How can a small protein cover a helical surface of aromatic and aliphatic side chains while also suiting the charged residues around it? That is the problem posed by this site on a PadR-like family transcriptional regulator from Pseudomonadota.

Target sequence: MKQIADYTDRSYWQGTIKMSLSKFFVLCVLHRKPMHGYEVVQAVEKTTNGCCSPSEGTVYPVLNEFEAGGYLTSHPEVVQGRQRKVYELTNKGRDAFRVATEAWMDVTQHILASRDATQTRTASSTTPVPQPQGKACCE

Starting minibinder, 69 residues: SAEEVIRIIREMLDVMIDMEGEEAEKRLKSLLKRFKEEVKKNPDSYSPAFQFIINFGENLVSFDLEQLQ

Backbone model:
């Protein structure tokens, strides 16, 4: 109860965004074929290539949550003398991947369009050039 | 442009979702080539946040191509 988030803290927002995106990243790398847990961590690190990459401490809880919800299944396999889990998307998991992809792209595109509109409005505040409106976003 | 980059990314993700096998591999290779060419046209015009999206898209499709092989 004493722990009140400091919403002006950049690390809070980075952590929240990283957790939110980790579920999407896991779906992205698992959609083609089954993978060991350590391979999922490596694939997510490789595809995110940066300081915002989820760690093992983030990826494995996501795998467990998805399995508990029926989005993944797993089975044990021995690799080089160690027992490891192999994870595979279920049909429910593939549906979640499709939905998450659409949601993520929609948000990304809206954010981009908002920045362009802001820049355009700032640049054109004094220009008297109302040419025929090939304003590009002809709906 | 950023708009064209986003359009190519959406096409690549659609192929990842909907296609398999050699057909998907061929389409993704072609799209990835277009993606890289489009990004190179204006390499300094993208914000850091959008650059993350660019890098993620390229790396994800490259990884997906490895899985298709």
């Amino acid at each position: 109860m004493k722990q009140i988030a400091d919403y002006t803290d950049r690390s809070y927002w980075q952590g929240t965004i990283k957790m939110s995106l980790s579920k999407f990243f896991v779906l992205c790398v698992l959609h083609r074929k089954p993978m060991h847990g350590y391979e999922v961590v490596q694939a997510v690190e490789k595809t995110t290539n940066g300081c915002c990459s989820p760690s093992e401490g983030t990826v494995y809880p996501v795998l467990n949550e998805f399995e508990a919800g029926g989005y993944l299944t797993s089975h044990p396999e021995v690799v080089q003398g160690r027992q490891r889990k192999v994870y595979e998307l279920t049909n429910k998991g593939r549906d979640a991947f499709r939905v998450a992809t659409e949601a993520w792209m929609d948000v990304t595109q809206h954010i981009l369009a908002s920045r362009d509109a802001t820049q355009t409005r700032t640049a054109s505040s004094t220009t008297p050039v109302p040419q025929p409106q090939g304003k590009a976003c002809c709906e | 442009s950023a708009e064209e980059v986003i359009r190519i990314i959406r096409e690549m993700l659609d192929v990842m979702i909907d296609m398999e096998g050699e057909e998907a591999e061929k389409r993704l290779k072609s799209l990835l080539k277009r993606f890289k060419e489009e990004v190179k046209k204006n390499p300094d015009s993208y914000s850091p946040a959008f650059q993350f999206i660019i890098n993620f898209g390229e790396n994800l499709v490259s990884f997906d191509l490895e899985q298709l092989q």

Every binding verdict here is computed from a predicted structure, and neither is measured. Each design modifies the running best, initially the starting binder.

## Position 53

Q: What does Ile53→Thr do in the binder's helix 3?

A: It is predicted to be neutral and is not kept. Isoleucine touches target Trp104 and Thr108, while the smaller threonine reaches only Trp104, so the Thr108 contact seems dispensable here.

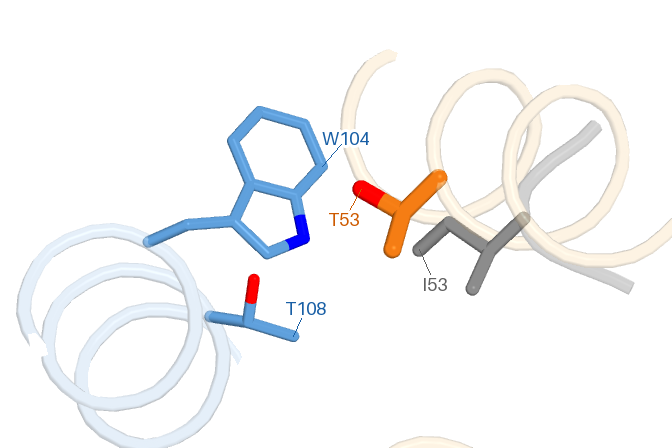
Ile53→Thr beside target Trp104 and Thr108, with the old side chain gray, the new one orange and target residues blue. Only one of the repeated predictions is pictured each time, with dashes for its possible hydrogen bonds; some don't hold up in repeat predictions, and the text doesn't count them.

## Positions 60 and 67

Q: How do Leu60→Met and Gln67→Asp fare in helix 3?

A: Predicted affinity falls sharply, and both are dropped. Leu60 rests on target Cys28, while Gln67 touches target Arg32 and hydrogen-bonds to Lys33. The variant cannot be placed reliably, leaving the cause open.

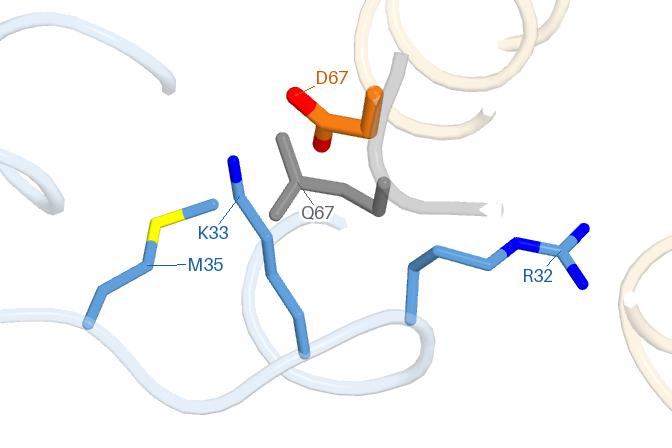
Gln67→Asp with target Arg32, Lys33 and Met35.

## Positions 10 and 60

Q: What about Arg10→Met in helix 1 with Leu60→Ser?

A: This design is expected to be a much weaker binder and is discarded. Its placement is uncertain, but methionine cannot keep the salt bridge to target Glu102, and serine offers target Cys28 less nonpolar surface. Either could matter.

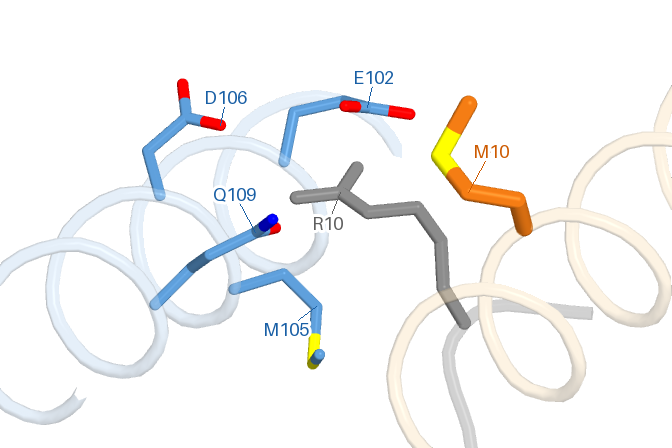
Arg10→Met laid onto the earlier pose, near target Glu102, Met105, Asp106 and Gln109.

## Positions 52 and 66

Q: What follows from Phe52→Pro and Glu66→Gly?

A: The pair is predicted to be severely damaging and is rejected. Phe52 grazes target Phe25, and Glu66 forms a salt bridge with target Lys46. No dependable complex emerges, perhaps because proline and glycine destabilize helix 3 or the bridge is missed.

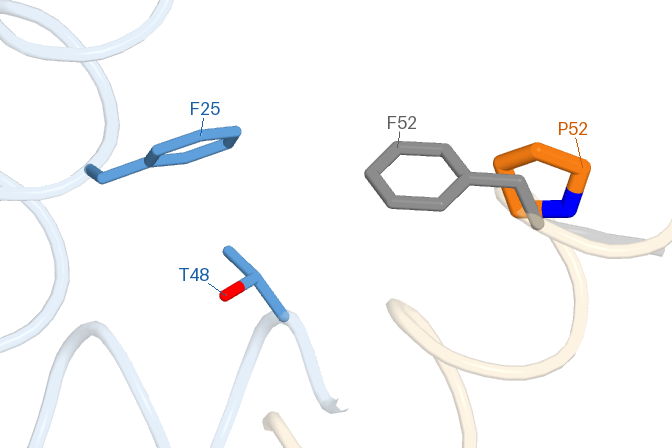
Phe52→Pro laid onto the earlier pose, near target Phe25 and Thr48.

## Positions 17 and 64

Q: How does the binder take Ile17→Thr and Asp64→Phe?

A: It is far less likely to bind, by the model, so neither stays. Ile17 in helix 1 lies against target Phe97, Arg98 and Thr101; Asp64 in helix 3 hydrogen-bonds to target His31 and pairs with Arg32. Reversing their polar and nonpolar characters may spoil either patch, though the new contacts are unresolved.

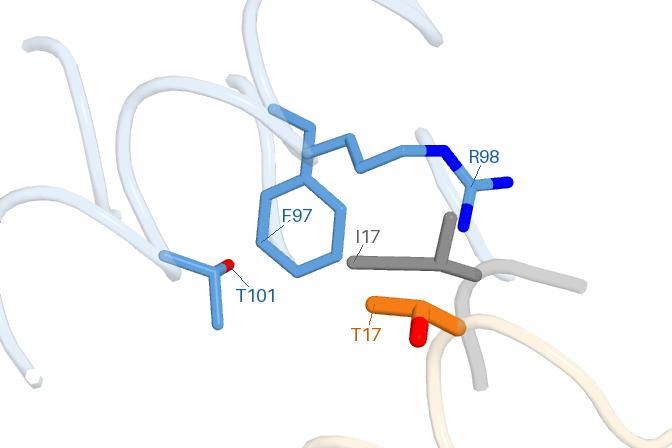
Ile17→Thr with target Phe97, Arg98 and Thr101.

## Position 68

Q: Does Leu68→Ile, near the end of helix 3, change anything?

A: Predicted affinity holds about level, and leucine stays. Both isomers lean on target Arg32, which apparently accepts either branching pattern.

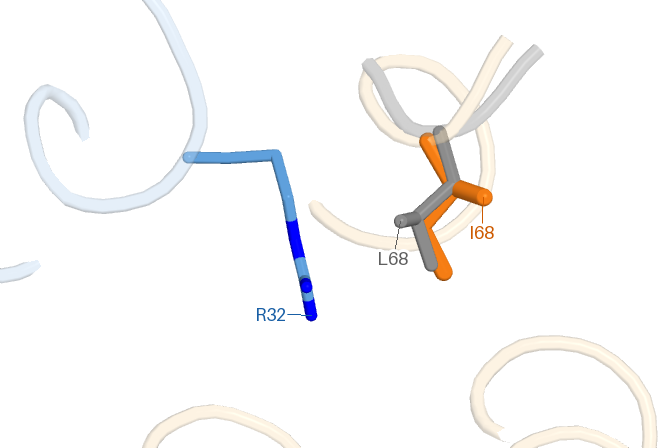
Leu68→Ile beside target Arg32.

## Positions 10 and 67

Q: What comes of Arg10→His with Gln67→Ile?

A: The pair is predicted to be neutral and is not adopted. His10 gives up the bridge to target Glu102 but hydrogen-bonds to target Thr108 and the Met105 backbone, possibly compensating. Ile67 still touches target Arg32 and Lys33, without the hydrogen bond.

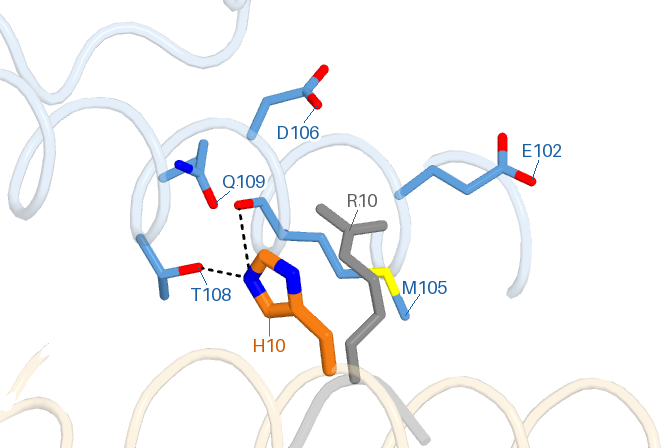
Arg10→His among target Glu102, Met105 and Thr108.

## Positions 2 and 18

Q: How do Ala2→Glu and Asp18→Thr fare in helix 1?

A: They are predicted to be tolerated, without gain, and the running best stands. Ala2 touches target Leu112 and Asp18 brushes target Arg98. Neither replacement holds a lasting contact, suggesting these contribute little here.

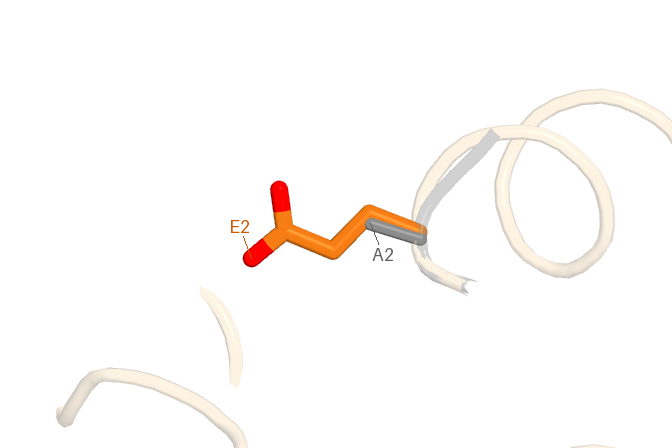
Ala2→Glu, with the old binder laid onto the new pose and no target residue close enough to draw.

## Positions 17 and 42

Q: What happens with Ile17→Val and the loop substitution Asn42→Asp?

A: Predicted affinity rises, making this the running best. Val17 keeps the contacts with target Phe97, Arg98 and Thr101, while residue 42 stays off the interface. Binder Glu3 also nears the like-charged target Asp116. These contacts do not explain the gain, and neither substitution can be credited alone.

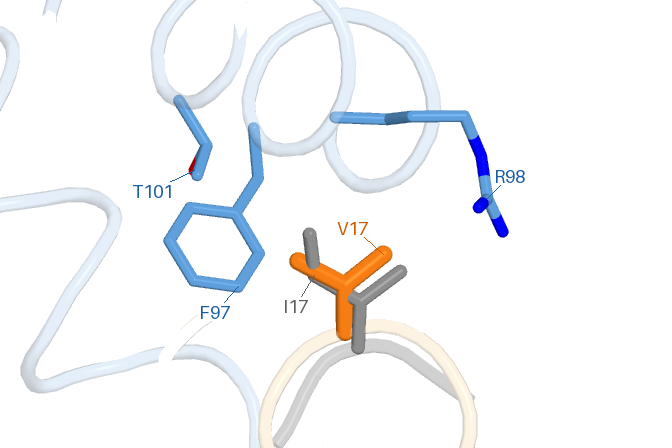
Ile17→Val with target Phe97, Arg98 and Thr101.

## Position 59

Q: What is the effect of Asn59→Thr in helix 3?

A: It is predicted to be deleterious, so asparagine stays. Both residues touch target Thr47, but binder Phe56 loses its own contact there, and binder Arg10 loses a hydrogen bond to target Gln109. Threonine's branching near the backbone may shift the fit.

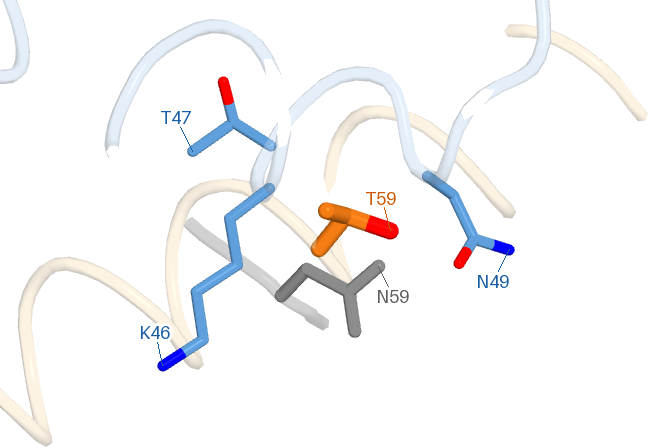
Asn59→Thr with target Lys46, Thr47 and Asn49.

## Position 55

Q: And Asn55→Phe, one helical turn earlier?

A: Predicted affinity falls steeply, and the substitution is dropped. Asn55 only skims target Thr47. A bulky ring may not fit there, but no trustworthy structure is available to confirm this.

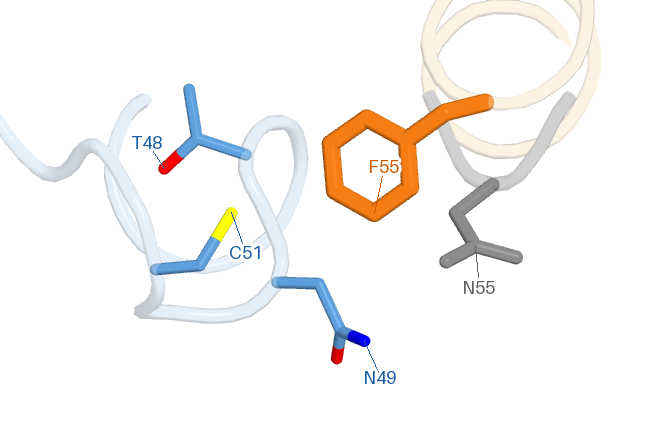
Asn55→Phe with target Thr48, Asn49 and Cys51.

## Position 53 again

Q: How does Ile53→His fare?

A: The design is expected to be a weaker binder and is set aside. In the running best, Ile53 lightly touches target Thr108; histidine reaches Trp104, Thr108 and Ile111, while binder Phe56 loses target Thr47. Burying a larger polar group may cost more than the added packing repays.

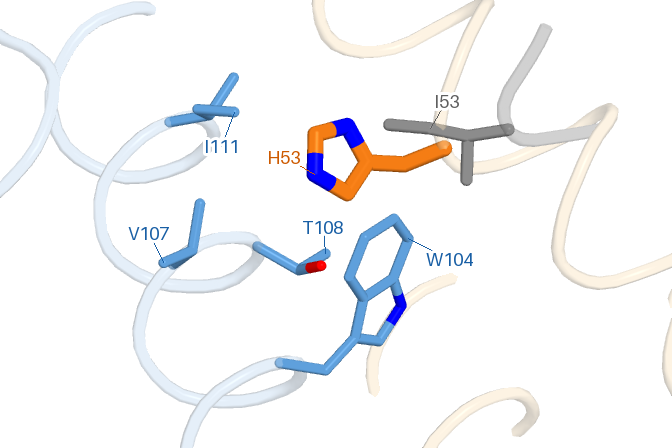
Ile53→His with target Trp104, Val107, Thr108 and Ile111.

## Position 57

Q: What does Gly57→Gln do in helix 3?

A: It is predicted to be beneficial and joins the running best. Neither residue steadily contacts the target, though binder Ile53 settles against target Thr108 and binder Arg10 loses its hydrogen bond to target Gln109. Glutamine favors helices more than glycine does, so it may help by steadying this one.

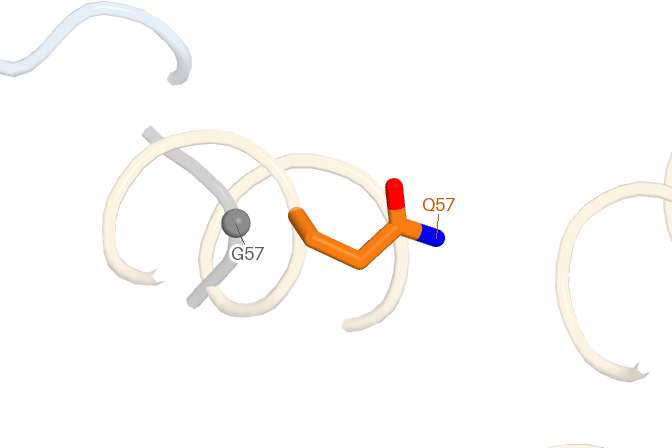
Gly57→Gln, with no target residue close enough to draw.

## Positions 18 and 64

Q: What results from Asp18→Trp and Asp64→Trp?

A: The design is much less likely to bind, by the model, and is discarded. The tryptophans still touch target Arg98 and Arg32, respectively, but both salt bridges vanish, along with the hydrogen bond to target His31. Binder Met16 and Met19 also lose contacts. Bulk seems a poor replacement for charge pairing.

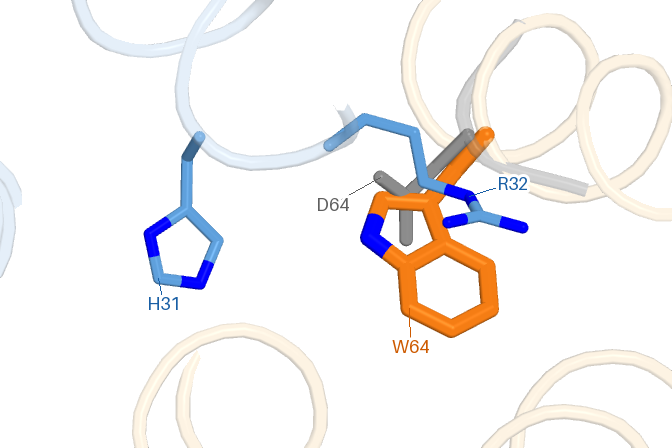
Asp64→Trp with target His31 and Arg32.

## Positions 16 and 49

Q: What about Met16→Glu in helix 1 with Ala49→Leu in helix 3?

A: Together they are predicted to be highly damaging, and neither is kept. Residue 16 still touches target His31, and residue 49 adds target Ile17 to its Ile111 contact. However, binder Asp18 loses its bridge to target Arg98, and binder Asp64 its hydrogen bond to target His31, which may outweigh the new packing.

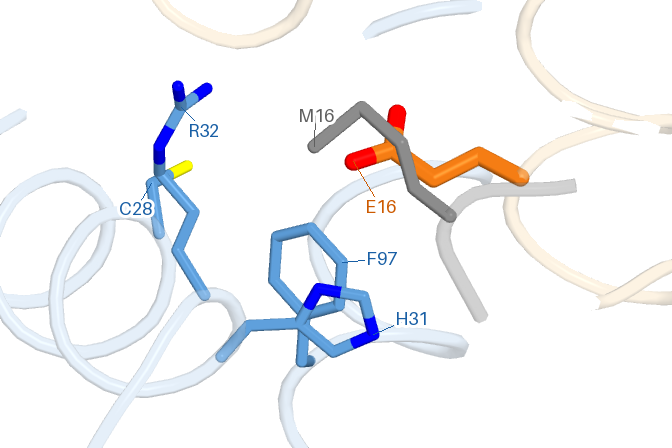
Met16→Glu with target Cys28, His31, Arg32 and Phe97.

## Positions 13 and 50

Q: How do Leu13→Met in helix 1 and Phe50→Gln in helix 3 fare?

A: Predicted affinity rises, and both are carried forward. Met13 keeps target Thr101 but loses Met105. Gln50 retains phenylalanine's packing against target Ile111 and Leu112, and adds hydrogen bonds to their backbones and that of Ser114. Its amide may cap the target helix's end, though its contribution is not isolated.

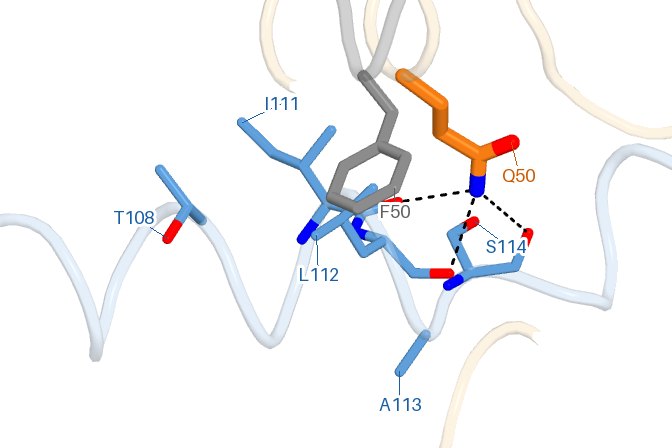
Phe50→Gln with target Ile111, Leu112 and Ser114.

## What the target wants

The overall best combines Leu13→Met, Ile17→Val, Asn42→Asp, Phe50→Gln and Gly57→Gln. Its interface is confidently modelled, and it is expected to be a far stronger binder than the start.

Final sequence: SAEEVIRIIREMMDVMVDMEGEEAEKRLKSLLKRFKEEVKKDPDSYSPAQQFIINFQENLVSFDLEQLQ

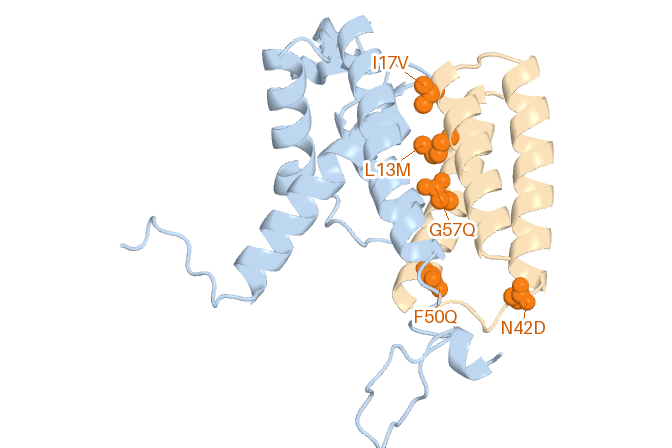
The final complex, with the target pale blue, the binder pale orange and side chains that differ from the start as orange spheres.

The predictions favor a nonpolar center. Binder Phe56 meets target Phe24, Phe25 and Trp104; Leu60 meets target Cys28; and Phe63 meets target Val29 and Ala43. Binder Ile6, Ile9, Met13, Val17 and Ile53 line the target helix running from Phe97 to Ala113.

Around this center, they favor matched polar groups: binder Asp18, Asp64 and Glu66 facing target Arg98, Arg32 and Lys46, and Gln50 facing the target backbone. Glutamine is preferred to glycine at binder position 57, while positions 10, 67 and 68 allow some variation.

They disfavor histidine at binder position 53, phenylalanine at 55 and threonine at 59. On the less certain evidence of paired substitutions, they also argue against replacing Leu60, making Asp64 aromatic, combining Glu16 with Leu49, or putting proline and glycine into helix 3.